# Substitutions at the interface of a nanobody and a DUF3768 protein

The surface covered by the binder centered on one face of a target helix, where leucines and small residues formed a nonpolar patch with polar side chains at either end. Beside it lay a strand, a short loop and the end of another helix. The target was a DUF3768 domain-containing protein from Hyphomicrobiales, and the binder was a nanobody (VHH) of 118 residues. All structures and binding outcomes described here were computed rather than measured.

Target sequence: MRTLNDQLRQTGAGGRMVLTAGVAALPANEIGAILLAIADFDAFDGNNDPYDTHDCALLYVGDRQLLWKIDYYDRALMHLSPDASDPAVTIRVMTVMLPEEY

Starting nanobody: EVQLVESGGGLVQPGGSLTLSCAASGFSISNAFMAWYRQAPGKKRELVAGINADGGPIYMDSVKGRFTISRDNAKNSVYLQMNSLRAEDTAVYYCAAVDFWDDVDLYWGQGTLVTVSS

Predicted structure:
């Protein structure tokens, strides 16, 4: 779970990255900086990541607070994945959003 | 295969200058956000400068007026001109890219060491 989630967050590989309307409306250099800051994020702890899965966090990039989360779908994108630890049956989708869009 | 290869690091005295280069292969930087990060010993990696295809550059406060990021799309390369170097600029400098063309893809280089020491 954690390794697959980190791979998607850090590289974009192994899943899809989606920007919400609020994030997509930001200046392009700010979006780039946000995505690289999320890739470089390492401040997981027992309070913000109690299951040690690295699948969501809040962070600041400059003065702007961002939220990202990874959801796990079946290969048809119809339901939740039957086994989120198995990439053969899972599509990972990481969504980057403003906190008010959650 | 995508690669970002940094070069131009080295030892320089305080007040000196260096130019870092980042050569990209396997994708076109023309539509990518390109950036330089650095990591000093015992510190977190931090954004130094960034530049998109159409927007102006961004810089961290401590390097404004001293560093200049630029891109050369014809050479598929990004540069960091570092002037008035200080001891606190000592770090491994990484080139990074966010490619938005098809899917969002992120790439990191292996880094080049810059040491500012008298």
């Amino acid at each position: 779970m954690r390794t697959l989630n980190d791979q998607l967050r850090q590289t974009g590989a192994g899943g899809r990255m989606v920007l919400t309307a609020g994030v997509a409306a930001l200046p392009a250099n700010e979006i780039g900086a946000i995505l690289l800051a999320i890739a470089d994020f390492d401040a997981f702890d027992g309070n913000n990541d109690p299951y040690d899965t690295h699948d969501c966090a809040l962070l600041y990039v400059g003065d702007r607070q961002l939220l990202w989360k990874i959801d796990y779908y079946d290969r048809a994108l119809m339901h939740l994945s039957p086994d989120a630890s198995d990439p053969a049956v899972t599509i990972r989708v990481m969504t980057v959003m403003l906190p008010e869009e959650y | 295969e995508v690669q970002l290869v940094e070069s131009g690091g080295g030892l320089v005295q305080p007040g000196g200058s260096l130019t870092l280069s980042c050569a990209a292969s396997g994708f076109s930087i023309s539509n990518a956000f390109m950036a330089w990060y650095r990591q000093a010993p015992g510190k977190k990696r931090e954004l130094v400068a960034g530049i998109n295809a159409d927007g102006g550059p961004i810089y961290m406060d401590s390097v404004k007026g001293r560093f200049t990021i630029s891109r050369d799309n014809a050479k598929n390369s990004v540069y960091l001109q570092m002037n008035s170097l200080r001891a606190e600029d000592t770090a491994v400098y990484y080139c990074a890219a966010v490619d938005f063309w098809d899917d969002v893809d992120l790439y990191w280089g292996q880094g080049t060491l810059v040491t500012v020491s008298s």

Residues are numbered sequentially along each chain, not by an antibody scheme. Each trial made one substitution in the parent sequence, meaning the best design up to that point.

## 1. V104->I

Following V104->I in the binder's CDR3, the complex was predicted to be more stable. Valine had rested against target M17 alone, whereas isoleucine, larger by one carbon, also reached L19 and L35. Fuller coverage of this nonpolar patch probably outweighed the loss of a hydrogen bond from the backbone of binder G56 to target N29. I104 entered the parent sequence.

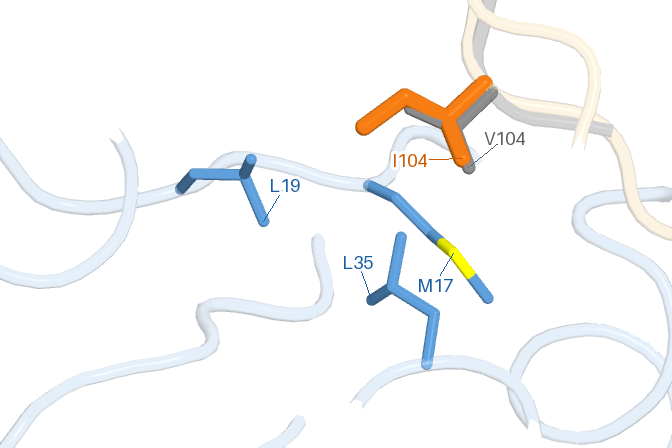
V104->I beside target M17, L19 and L35, with the old side chain gray, the new one orange and target residues blue. Each close-up shows one of several predicted models, with close polar atoms joined by dashes; the description keeps to bonds found in a majority of the models.

## 2. F33->T

The CDR1 substitution F33->T was predicted to weaken binding greatly. The phenylalanine had lain across N29, G32, A33 and L36 of the target helix, where glycine and alanine leave room for a broad ring. The variant could not be placed reliably, but threonine was probably too short to cover that surface.

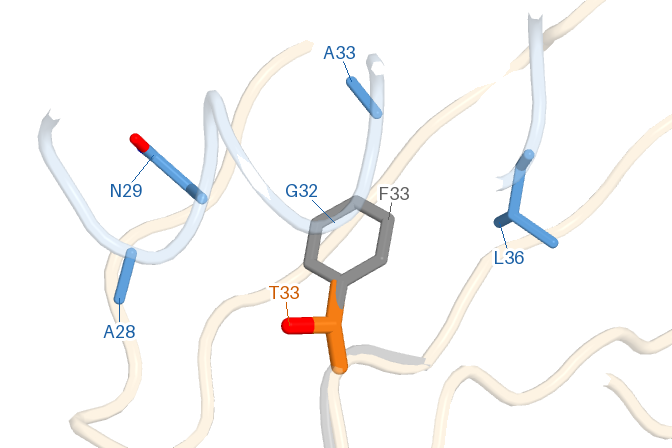
F33->T laid onto the parent's pose, near target N29, G32, A33 and L36.

## 3. F33->M

With the parent sequence as the baseline, F33->M lowered predicted affinity. Methionine still met target N29, G32, A33 and L36, although binder V98 lost contact with target L35. A flexible nonpolar chain apparently replaced the flat, rigid ring only in part.

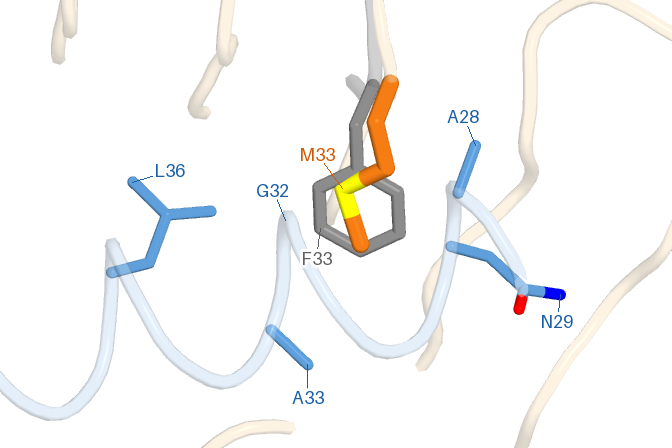
F33->M beside target N29, G32, A33 and L36.

## 4. L106->K

The L106->K form of the binder was expected to grip the target far less tightly. This CDR3 leucine had nestled among target T11, M17, L35 and L36 while its backbone hydrogen-bonded to that of T11. No dependable bound structure emerged with lysine, plausibly because burying a charge in such nonpolar surroundings is costly.

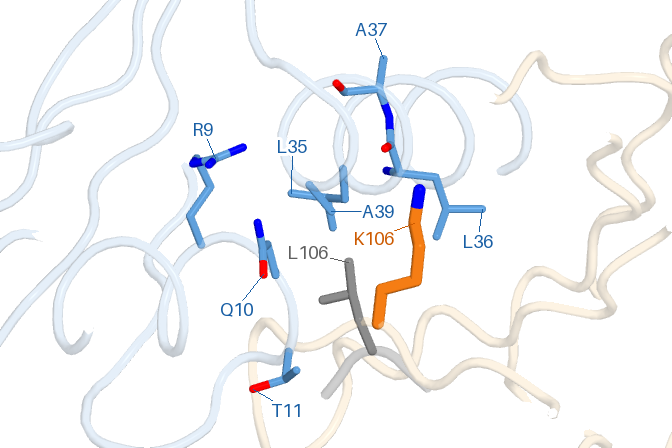
L106->K superimposed on the parent's pose, near target T11, L35 and L36.

## 5. I58->K

After I58->K in CDR2, the modelled complex was much less stable. Isoleucine had only grazed target N29 and A33, and the variant's position on the target was uncertain. Such light contacts did not explain so large a loss.

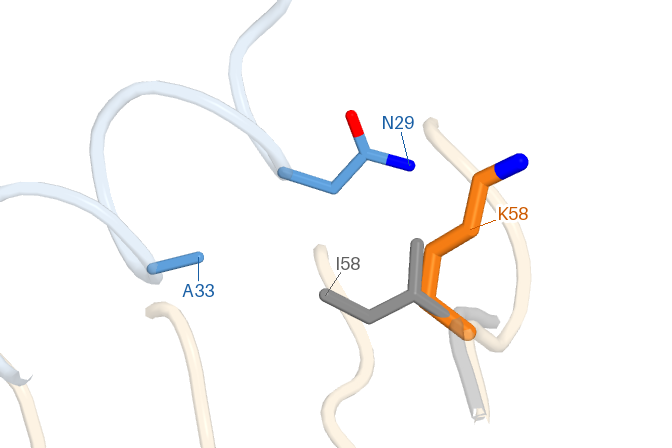
I58->K laid onto the parent's pose, beside target N29 and A33.

## 6. I104->G

The calculations indicated that I104->G would weaken binding sharply. Isoleucine had bridged target M17, L19 and L35, and glycine has no side chain with which to do so. Lost packing and a looser loop were likely causes, though there was no trustworthy model of the new interface.

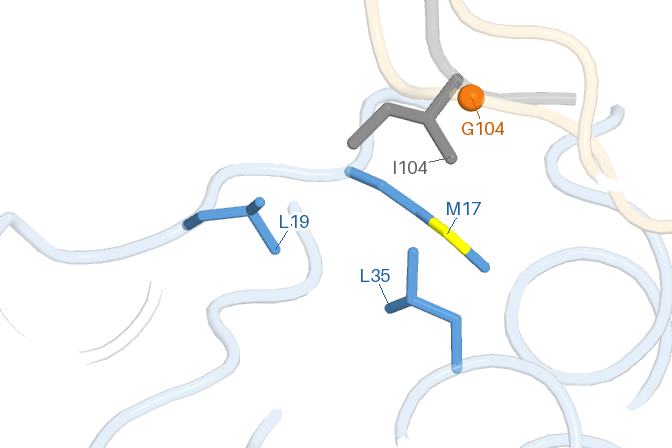
I104->G overlaid on the parent's pose, with target M17, L19 and L35.

## 7. I104->N

Relative to the parent sequence, I104->N greatly lowered predicted affinity. Asparagine is close to isoleucine in size, but the side chains of target M17, L19 and L35 offer its amide little to replace hydrogen bonds with water. The variant had no convincing placement, and the result suggested that bulk alone was insufficient here.

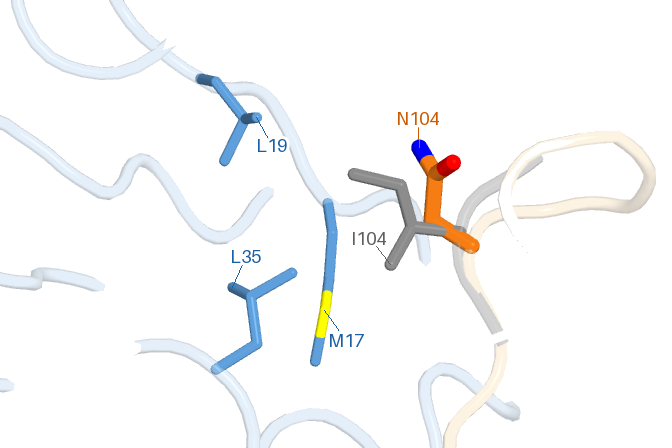
I104->N laid onto the parent's pose, with target M17, L19 and L35.

## 8. F100->R

The F100->R form was predicted to hold the target far more loosely. This CDR3 ring had leaned against I31 and L35 on the target helix. Arginine's contacts could not be established, but its charged tip was presumably a poor partner for those hydrocarbon side chains.

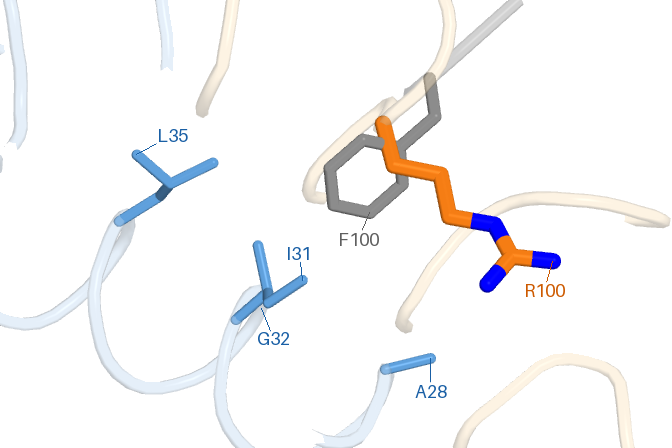
F100->R superimposed on the parent's pose, near target A28, I31, G32 and L35.

## 9. F33->Q

Following F33->Q, the computed complex was far less stable. The ring's packing against target N29, G32, A33 and L36 gave way to an ill-defined binding mode. Glutamine has roughly the reach of methionine yet incurred a larger penalty, which pointed to a need for nonpolar character as well as length.

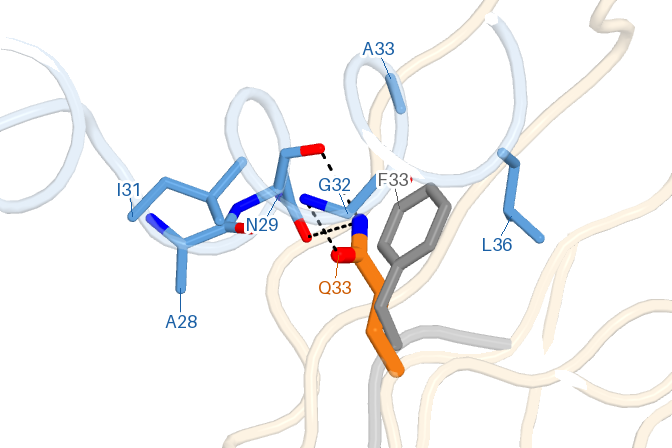
F33->Q near target N29, G32, A33 and L36.

## 10. D105->R

The CDR3 substitution D105->R was predicted to strengthen binding greatly. Aspartate had scarcely reached target T11 and G12, whereas arginine lay against G12 and hydrogen-bonded to its backbone. The bond from binder G56 to target N29 also returned. Arginine is long and, unlike aspartate, can donate hydrogen bonds to exposed carbonyls, which probably suited this target loop. R105 joined I104 in the parent sequence.

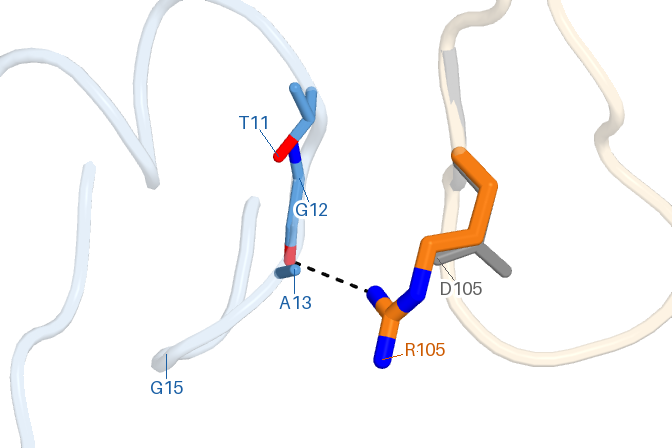
D105->R beside target T11, G12, A13 and G15.

## 11. L106->H

Against the updated parent sequence, L106->H lowered predicted affinity steeply. Leucine had fitted among target T11, M17, L35 and L36, but no reliable arrangement was found for histidine. Its rigid, polar ring may have mismatched the site in both shape and chemistry, even without lysine's full charge.

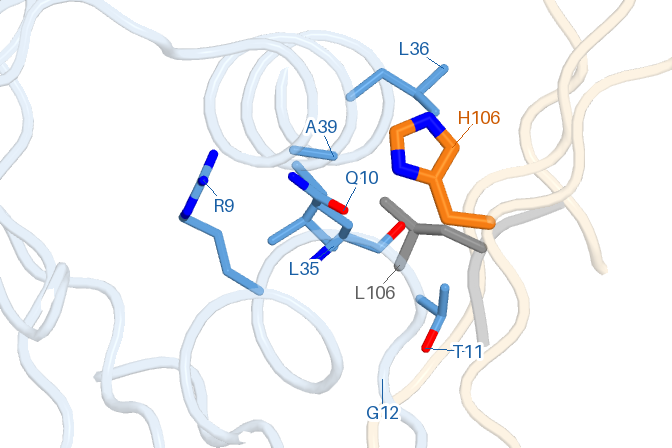
L106->H overlaid on the parent's pose, near target T11, L35 and L36.

## 12. F33->K

The F33->K form was expected to grip the target much less tightly. It gave up the aromatic cover over target N29, G32, A33 and L36, and its own contacts remained unresolved. Lysine has a hydrocarbon stem, but a narrow chain ending in a charge was probably a poor substitute for the ring.

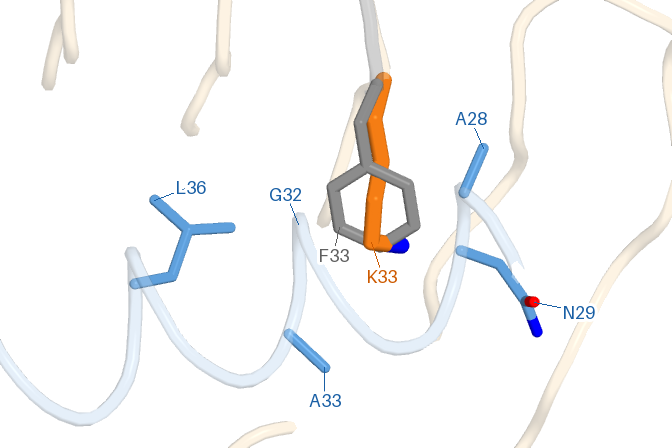
F33->K near target N29, G32, A33 and L36.

## 13. I104->F

With I104->F, the complex was predicted to be far less stable. Phenylalanine touched target M17, L19 and L35 as isoleucine had, but the surrounding interface shifted. Binder F100 traded target L35 for A28 and G32, and binder R105 gained target A13. Meanwhile, binder L106 lost target M17 and binder N52 lost target A28. The ring seemed too bulky to fit without disturbing its neighbors' packing.

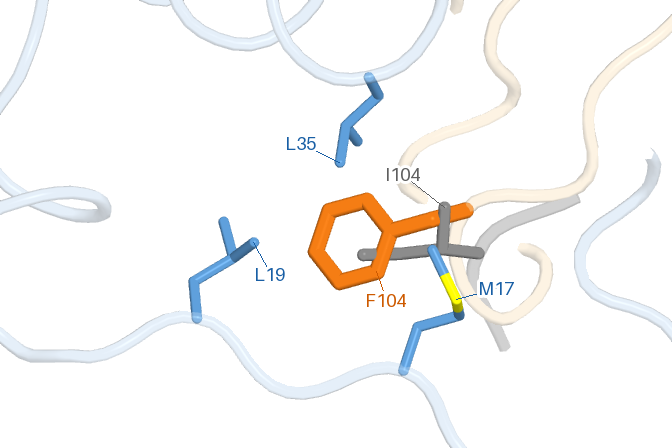
I104->F beside target M17, L19 and L35.

## 14. N52->D

In the calculations, N52->D in CDR2 was predicted to strengthen binding. Aspartate kept asparagine's contacts with target A28 and N29 and added a hydrogen bond to the backbone of N29. Backbone NH groups near the start of a helix often welcome a carboxylate, which may explain the gain. D52 was carried forward with I104 and R105.

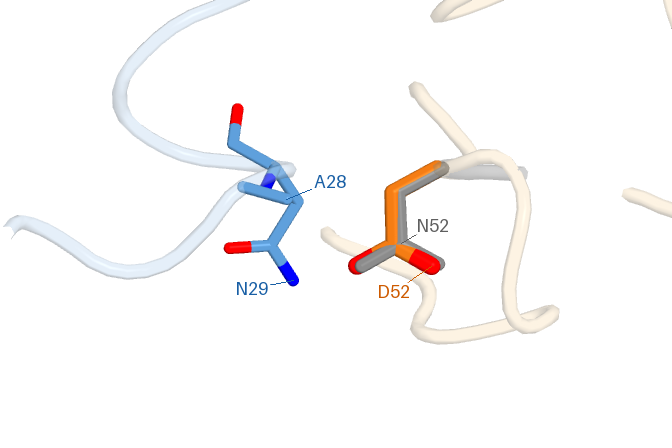
N52->D beside target A28 and N29.

## 15. L106->K

Applied to a parent sequence now carrying D52 and R105, L106->K again greatly lowered predicted affinity. Lysine kept the backbone pairing with target T11, hydrogen-bonded to the backbones of R9 and L35, and reached Q10 and A39, but no longer touched L36. Elsewhere, binder W108 met target D40, and binder G56 lost its bond to target N29. The new hydrogen bonds apparently could not repay the cost of replacing leucine's nonpolar fit with a charge.

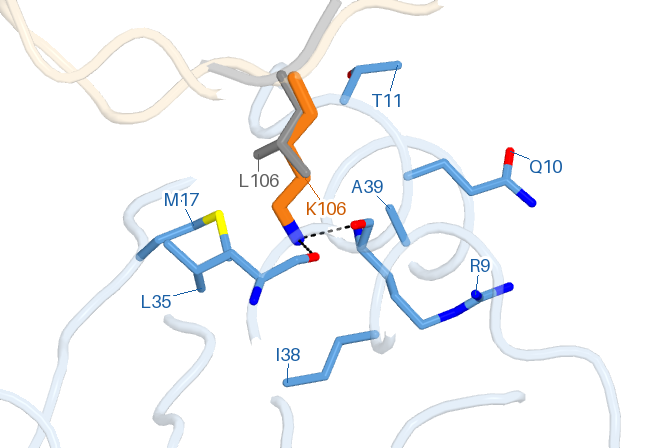
L106->K among target R9, Q10, T11, M17, L35 and A39.

## 16. F33->R

The F33->R form was predicted to hold the target far less tightly. Arginine hydrogen-bonded to both the side chain and backbone of target N29 and retained G32 and A33, but lost L36. Binder D52 also lost its contact with target A28 and its bond to the N29 backbone. The added polar contacts seemed a poor exchange for these interactions.

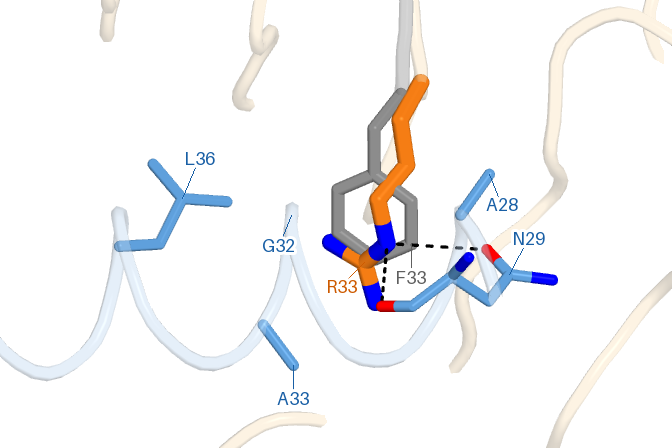
F33->R beside target A28, N29, G32, A33 and L36.

## What the target favored

The best design combined V104->I, D105->R and N52->D. Its interface was modelled with confidence, and it was predicted to bind far better than the starting nanobody.

Best design: EVQLVESGGGLVQPGGSLTLSCAASGFSISNAFMAWYRQAPGKKRELVAGIDADGGPIYMDSVKGRFTISRDNAKNSVYLQMNSLRAEDTAVYYCAAVDFWDDIRLYWGQGTLVTVSS

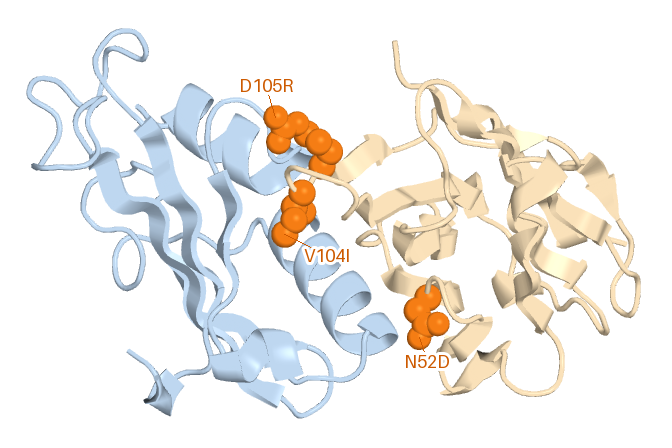
The whole final complex, with the target pale blue, the binder pale orange and the substituted side chains D52, I104 and R105 as orange spheres.

The predictions favored a closely fitted nonpolar core over target M17, G32, L35 and L36. Binder position 33 did best with phenylalanine, and methionine was the least damaging alternative. Position 106 favored leucine over lysine or histidine, and position 100 favored phenylalanine over arginine. Position 104 called for a medium-sized aliphatic side chain, with isoleucine ahead of valine and far ahead of glycine, asparagine or phenylalanine.

At the rim, the models favored side chains that hydrogen-bonded to the target backbone, as binder R105 did at G12 and binder D52 at N29. Binder I58 was also worth retaining over lysine, despite its light contact. Binder Y37, A96, V98 and W108 gathered around target L36, while binder K44 and R45 formed salt bridges with target D42 and D40, respectively, though none of these supporting positions was varied.

The changes to avoid, according to the predictions, were those that stripped packing from the core, overfilled it, or placed polar or charged groups within it, even when those groups made new hydrogen bonds.